Side-chain replacements in a minibinder against excinuclease ABC subunit A

The target was excinuclease ABC subunit A from Pseudomonadota.

Target sequence: MALISTVASAIVSAASPASARDAHLMFPIESALNTAAAQEKLDKGVKLYFGNQKHPNPVKVVGEWATNKKTNAFNKSDKEACEWVFLSAVLELQERARKEGGNAVIDIKSNYKNTETNSNTEYMCGAGNIMAGVALKGTVVKLGAK

Starting binder sequence: SRKRRRLRYFIGRALRAGDLELAADITNVLEDYIENDDDDDDDPAFGEDFYDYLDARIEAAAQ

Predicted structure:
């Protein structure tokens, strides 16, 4: 008597035909920081150190901040959308550093949807069909002589 | 917020047009927007080109 079980299985399978795309992709930090847009918009007065990249010892540690940015993904490659939204997230961290009296952000990590990715060379981007997102967190510090 | 209401409106339209993939995609955007306390009601990702794209895709699905 397997007739009833087979019908129930088929019904369950038909109940979930669609889901949102959210591909978790890794892209090079260097390429994203070297775009024309990045070269125009980056704040040269706020240094950025990703992952375990070497940095001077801070004079003051202000605190950790997070950012979570999105951009349109339609009619763009994943790389295109992700580079733009990564730049947007970095710019927000630089703005926060200035507001808090810092001059650098250290230990910058990806934290997209609470998935932490610690890399010196890559960031993680959630690439969807209509929207892409980058989440970063980093520690605002003051670097300097004395 | 106005963006939350507008996104919900487009979810409903996508569902009524039978575009379940789009409805799922918009729902994920709304859910992520609600869950982040780093929100910006004037986020440029939600410009008129975004809504124009949703409109066009829903109209195509409704035919």
């Amino acid at each position: 008597m397997a007739l009833i079980s087979t019908v129930a299985s088929a019904i369950v399978s038909a109940a979930s035909p669609a889901s949102a795309r959210d591909a978790h992709l890794m892209f090079p930090i260097e390429s994203a920081l070297n775009t024309a847009a990045a070269q125009e918009k980056l704040d040269k007065g706020v240094k950025l150190y990703f992952g375990n990249q070497k940095h001077p010892n801070p004079v003051k540690v202000v605190g950790e901040w997070a950012t979570n940015k999105k951009t349109n993904a339609f009619n763009k490659s994943d790389k295109e959308a992700c580079e733009w939204v990564f730049l947007s997230a970095v710019l927000e961290l630089q703005e926060r550093a200035r507001k808090e009296g810092g001059n650098a952000v250290i230990d910058i990590k990806s934290n997209y949807k609470n998935t932490e990715t610690n890399s010196n060379t890559e960031y993680m981007c959630g690439a969807g069909n209509i929207m892409a997102g980058v989440a970063l967190k980093g520690t605002v510090v003051k670097l300097g002589a004395k | 917020s106005r963006k939350r209401r507008r996104l919900r409106y487009f979810i409903g339209r996508a569902l009524r047009a039978g575009d379940l993939e789009l409805a799922a995609d918009i729902t994920n955007v709304l859910e992520d927007y609600i869950e982040n306390d780093d929100d910006d009601d004037d986020d440029p990702a939600f410009g008129e080109d975004f809504y124009d794209y949703l409109d066009a895709r829903i109209e195509a699905a409704a035919q």

Binding was never measured, and every structure and outcome described here is a computed prediction.

1. In the presence of the binder replacement N36D, predicted binding appeared about the same. Asn36, on the binder's second helix, had hydrogen-bonded to target Asn68, whereas Asp36 found no lasting partner. Binder Asp32 gained a salt bridge to target Lys113, which may have offset the loss. The starting design remained the running best.

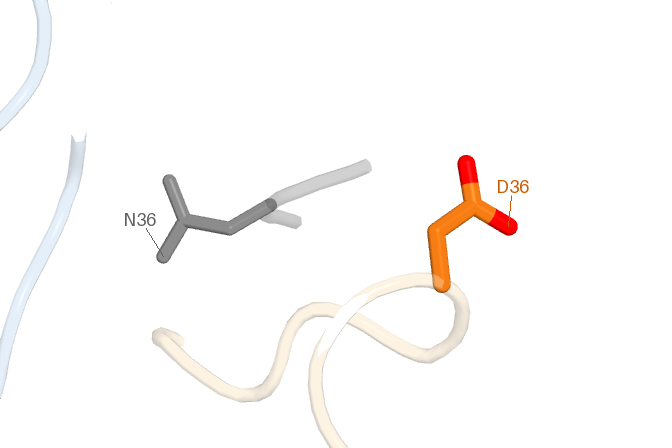
Close-up of N36D, with the old side chain gray and the new one orange; target residues, blue in other close-ups, are too distant to be drawn. Dashes in these pictures mark polar contacts in a single prediction; some don't hold up in repeat predictions, and the text doesn't count them.

2. The next candidate carried D25S/D38Q, and the prediction was sharply reduced binding. No reliable bound arrangement emerged. Binder Asp25 had hydrogen-bonded to target Asn129 and the backbone of target Arg21, while binder Asp38 had no regular contact. The shorter, uncharged serine plausibly could not keep those bonds, although neither replacement was tested alone.

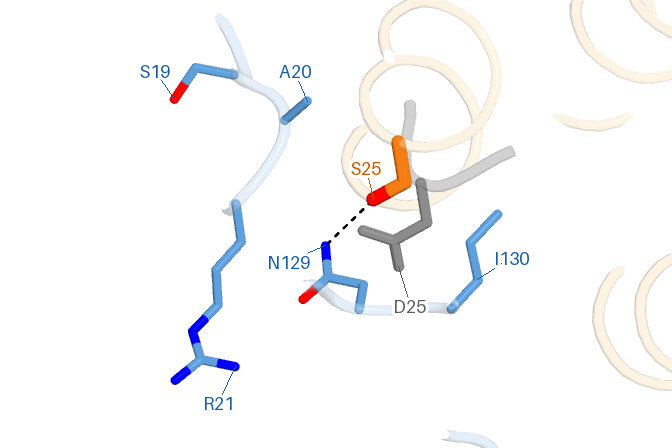
D25S beside target Arg21, Asn129 and Ile130.

3. Against the target, N36W/A45I/F46M was predicted to perform worse than the running best. The binder shifted, and its Trp36 lay against target Lys70 and Met131 instead of bonding to Asn68. In the binder's loop, positions 45 and 46 both left target Met131, as did Phe50 on the third helix. New contacts with that methionine apparently did not make up for the nonpolar cluster lost.

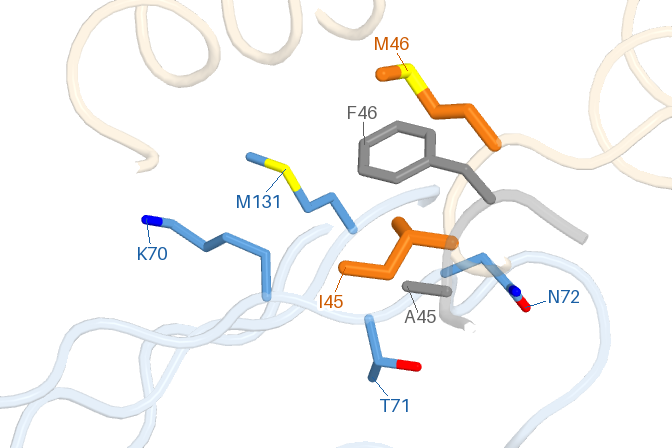
A45I/F46M with target Lys70, Thr71, Asn72 and Met131.

4. With N36L/D43E, modelled binding appeared greatly diminished. Binder Leu36 still touched target Asn68, but its side chain could not hydrogen-bond. In the binder's loop, Glu43 only grazed target Lys69, and Ala45 lost target Met131. Since candidate 1 had tolerated losing the same hydrogen bond, that loss alone seemed an insufficient explanation.

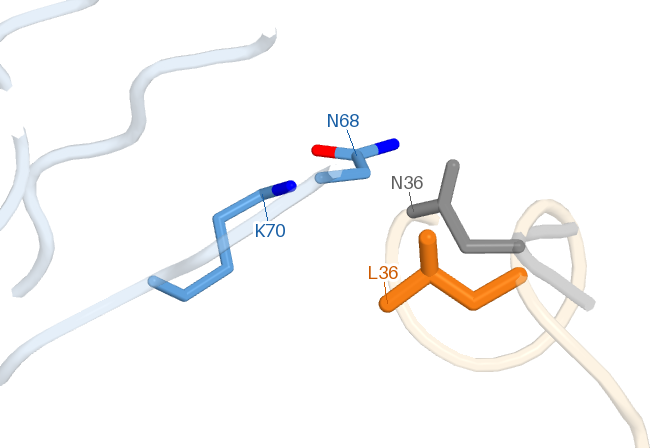
N36L near target Asn68 and Lys70.

5. For V29F, the predicted call was reduced binding. Val29, on the binder's second helix, had nestled against target Ile130 and Met131. The larger ring reached target Lys70, Gly126, Gly128 and Ala132, but the binder moved and lost the hydrogen bonds made by its Asp25 and Asn36. The extra bulk probably pushed the helix away from its polar partners.

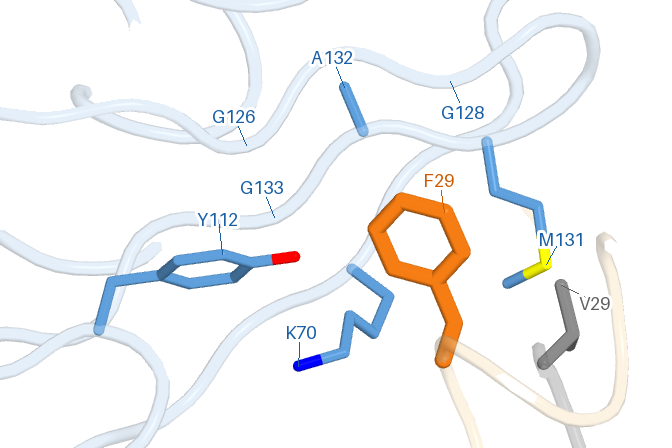
V29F among target Lys70, Gly126, Gly128, Met131 and Ala132.

6. The L20M/V29S candidate was computed to perform far worse than the running best. Binder position 20 brushed target Ala18 both before and after. Binder Ser29 kept target Met131 but lost Ile130, and as the binder shifted, its Asn36 and Ala45 also lost interactions. Together with candidate 5, this suggested that position 29 suited a nonpolar side chain of modest size.

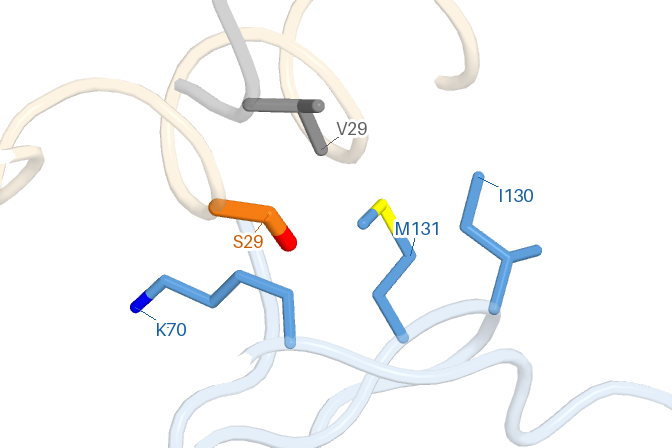
V29S with target Lys70, Ile130 and Met131.

7. In the presence of E21F/L22E/D49Q, predicted binding appeared much weaker, and the binder could not be placed with confidence. Its Glu21 and Leu22 had sat at the edge of the interface, and its Asp49 against target Phe74. A new charge at position 22, near the hydrophobic target Ile130, may have been costly, but the three effects could not be separated.

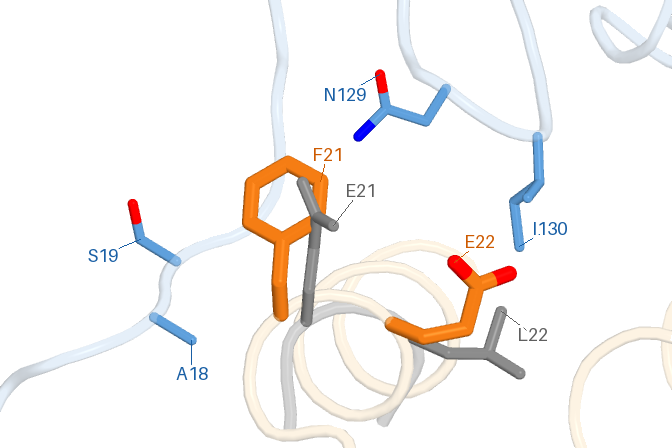
E21F/L22E alongside target Ala18, Ser19, Asn129 and Ile130.

8. Next came E21Y/A24P/D38N, with a prediction of greatly reduced binding. The bound geometry was uncertain. Binder Ala24 had rested against target Ser19, while the other replaced residues made little or no contact. Proline lacks the backbone amide hydrogen that a helix uses, so distortion of the second helix was one plausible cause.

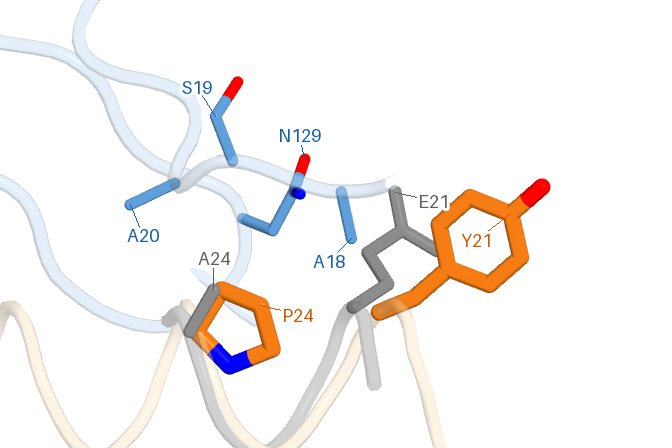
E21Y/A24P with target Ala18, Ser19, Ala20 and Asn129.

9. Against the target, L20F/D25Y was expected to perform far worse than the running best. It gave no dependable complex. Binder Leu20 had only skimmed target Ala18, so the likelier problem was exchanging the compact, hydrogen-bonding carboxylate of binder Asp25 for a bulky ring.

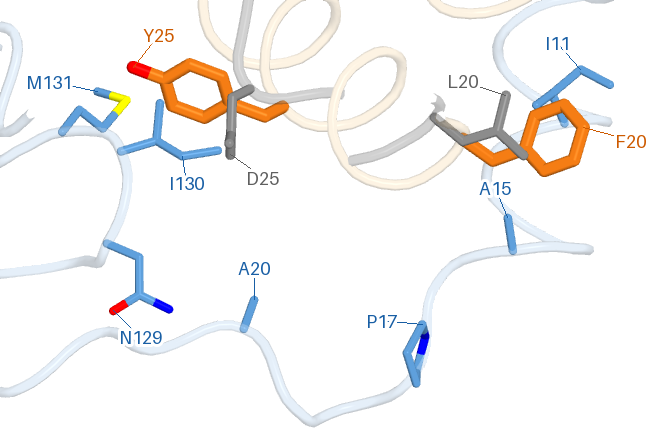
L20F/D25Y near target Pro17, Ala20, Asn129 and Ile130.

10. With N28Q/D49E, predicted binding appeared enhanced. Each replacement lengthened a side chain by one methylene. Binder Gln28 stayed against target Ala20 but gave up the hydrogen bond to target Lys113, which now formed a salt bridge with binder Asp32. Binder Glu49 kept only a faint contact with target Phe74. That salt bridge had also appeared in candidate 1 without a net benefit, so it did not fully explain the gain. This candidate became the running best.

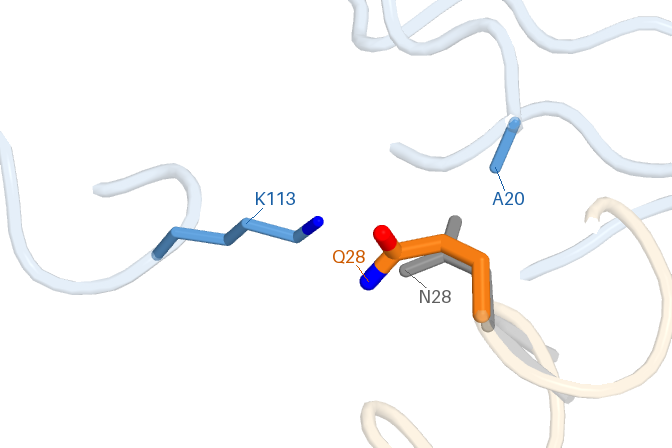
N28Q beside target Ala20 and Lys113.

11. For D25F/E49W, the predicted call was a steep drop in binding. No trustworthy placement was found. Both replacements traded an acid for an aromatic ring, but binder Glu49 had been peripheral, whereas a phenylalanine side chain at position 25 could not hydrogen-bond to target Arg21 or Asn129. The latter change probably mattered more.

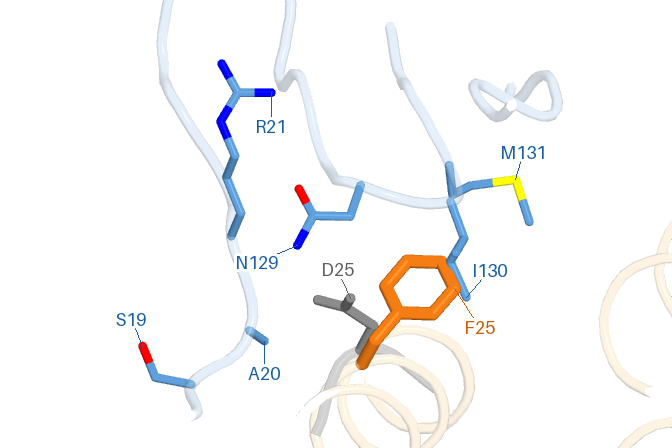
D25F with target Arg21, Asn129, Ile130 and Met131.

12. The D37G candidate was predicted to perform worse than the running best. This binder loop position had no persistent target contact in either form. Binder Leu22 and Asp43 even gained interactions with target Ile130 and Lys70, respectively, so the contacts did not explain the decline. Glycine may have made the loop too flexible.

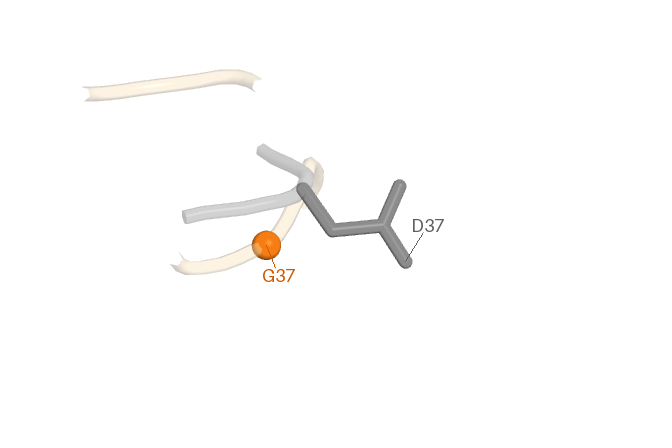
D37G, with no target residue near enough to be drawn.

13. In the presence of L15R/N36D/D42N, modelled binding appeared enhanced. None of the new side chains steadily engaged the target, and position 36 lost its hydrogen bond to target Asn68. Binder Tyr33 now met target Lys70, while binder Asp32 settled against target Lys113 but also approached the like-charged target Asp22. These mixed changes offered no clear cause. All three replacements were carried forward.

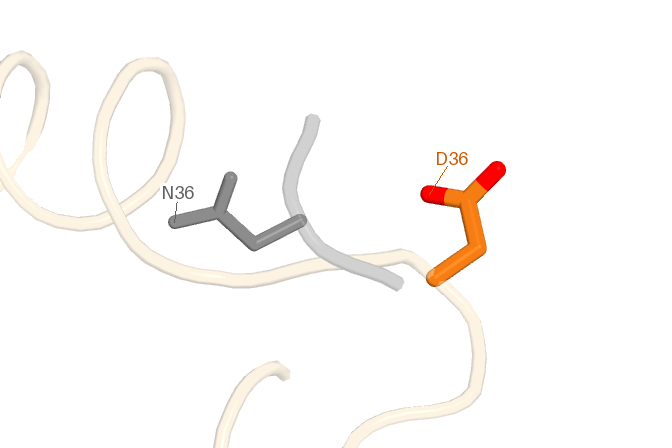
N36D, with no target residue within drawing distance.

14. For K3I, the prediction was stronger binding. Position 3, on the binder's first helix, held no steady target contact before or after, so the effect was presumably indirect. Binder Asp36 gained a hydrogen bond to target Asn68 and a salt bridge to target Lys70, which may have outweighed the packing lost by binder Ala24, Asp32 and Tyr33. K3I joined the running best.

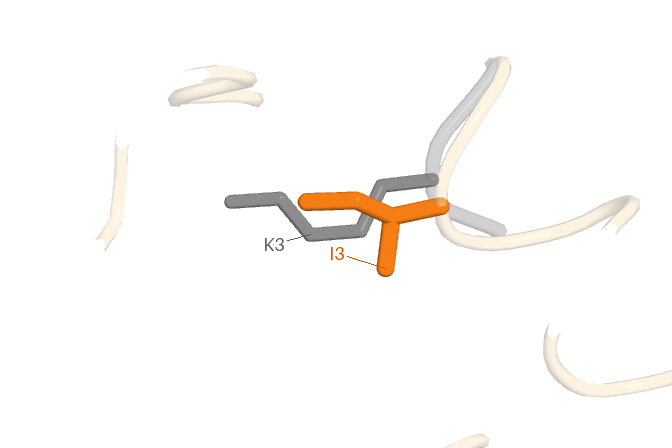
K3I, with no target residue close enough to appear.

15. Against the target, D25M/I26M was computed to perform far worse than the running best, and its position on the target was unresolved. Binder Ile26 had only lightly touched target Ile130. Methionine at position 25 offered nonpolar surface but no carboxylate, again suggesting that the aspartate's polar interactions were hard to replace.

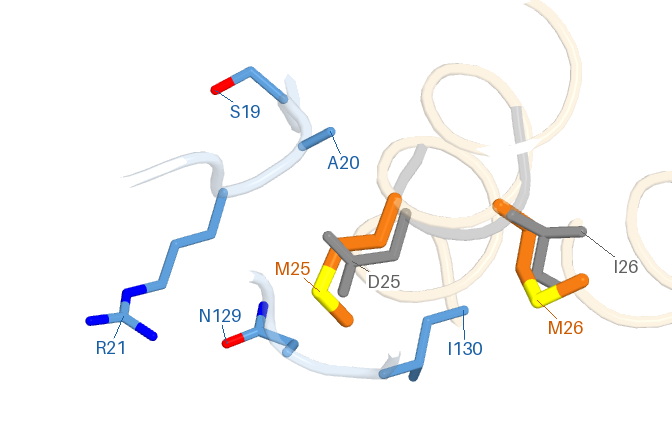
D25M/I26M near target Arg21, Asn129 and Ile130.

16. With A24R/Y33R, predicted binding appeared enhanced. Binder Ala24 had lain against target Ala18 and Ser19, whereas Arg24 touched Ala18 and hydrogen-bonded to its backbone. Position 33 had no stable contact either way, and binder Asp25 lost its bond to target Arg21 while keeping Asn129. Arginine's long, hydrogen-donating side chain may have suited the target loop, though A24R was not isolated. Both replacements were kept.

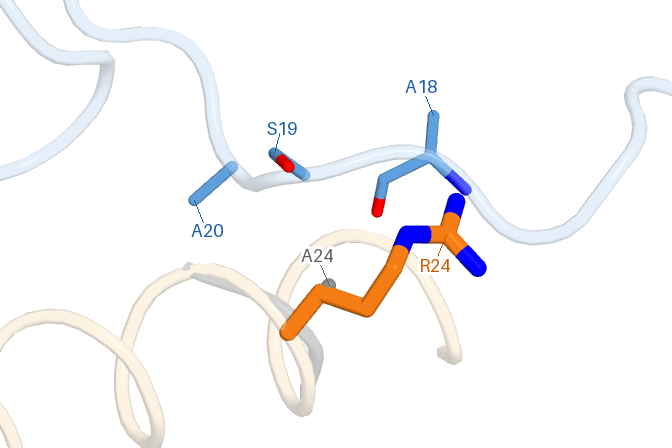
A24R beside target Ala18, Ser19 and Ala20.

17. For I26Y/E49H/F50R, the predicted call was much weaker binding. No convincing complex emerged. Binder Ile26 and Glu49 had made only glancing contacts, but binder Phe50 had covered target Ile130 and Met131. Putting a charge against that hydrophobic patch was a likely penalty, with possible crowding from the tyrosine.

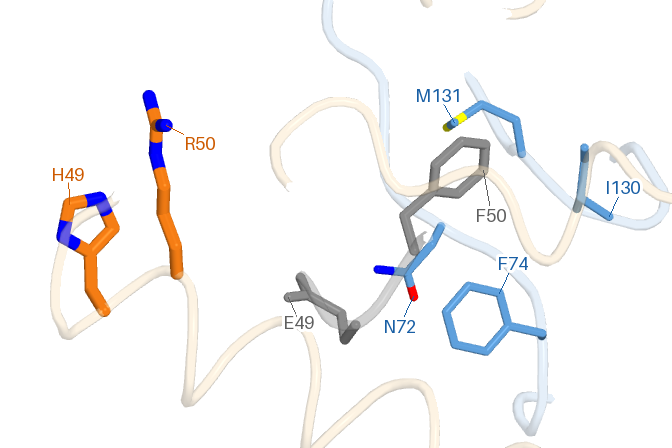
E49H/F50R with target Asn72, Phe74, Ile130 and Met131.

18. The A45H/Y53M candidate was predicted to perform far worse than the running best. Binder Ala45 had fitted against target Lys70, Thr71 and Met131, of which histidine retained only Thr71. Binder Met53 still touched target Phe74, as tyrosine had. Histidine may have been too large for its site, although losing the aromatic ring at position 53 could also have contributed.

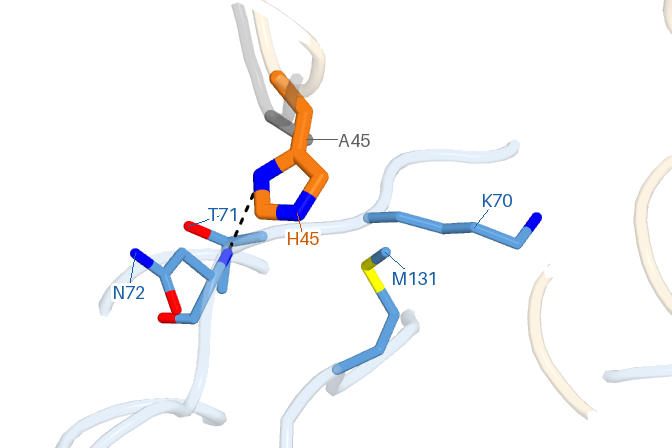
A45H among target Lys70, Thr71, Asn72 and Met131.

The overall best was candidate 16, which carried K3I/L15R/A24R/N28Q/Y33R/N36D/D42N/D49E. It was predicted to bind far better than the starting design, with a confidently modelled interface.

Final binder sequence: SRIRRRLRYFIGRARRAGDLELARDITQVLEDRIEDDDDDDNDPAFGEEFYDYLDARIEAAAQ

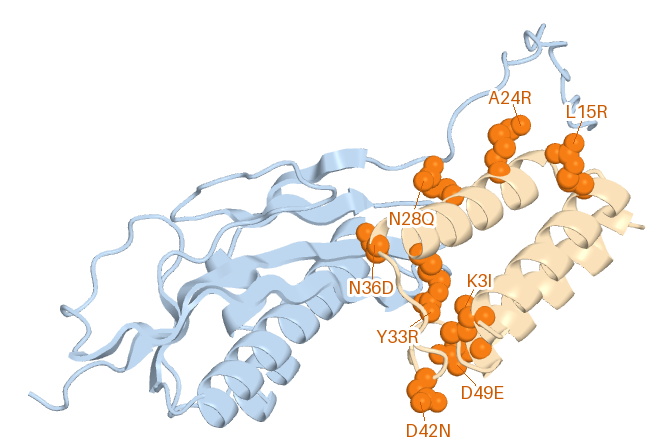
The final complex, with the target pale blue, the binder pale orange and the side chains that differ from the start as orange spheres.

The predictions favored a nonpolar center on target Ile130 and Met131, supplied by a medium-sized Val29, a small Ala45 and the aromatic Phe46 and Phe50 of the binder, with its Tyr53 against target Phe74. Around this center they favored polar side chains on the binder's second helix: Asp25 bonded to target Asn129, Asp32 paired with target Lys113, and Asp36 engaged target Asn68 and Lys70. Binder Arg24 reached the backbone of target Ala18, and binder Gln28 lay against target Ala20.

The predictions disfavored a bulky ring at binder position 29 and glycine at 37, each tested alone. Every candidate that replaced binder Asp25 fared far worse, though always alongside another change. Combined replacements also argued against serine at 29, larger residues at 45, arginine at 50 and proline at 24. Positions without steady target contacts still mattered, as the predicted gain from isoleucine at binder position 3 showed.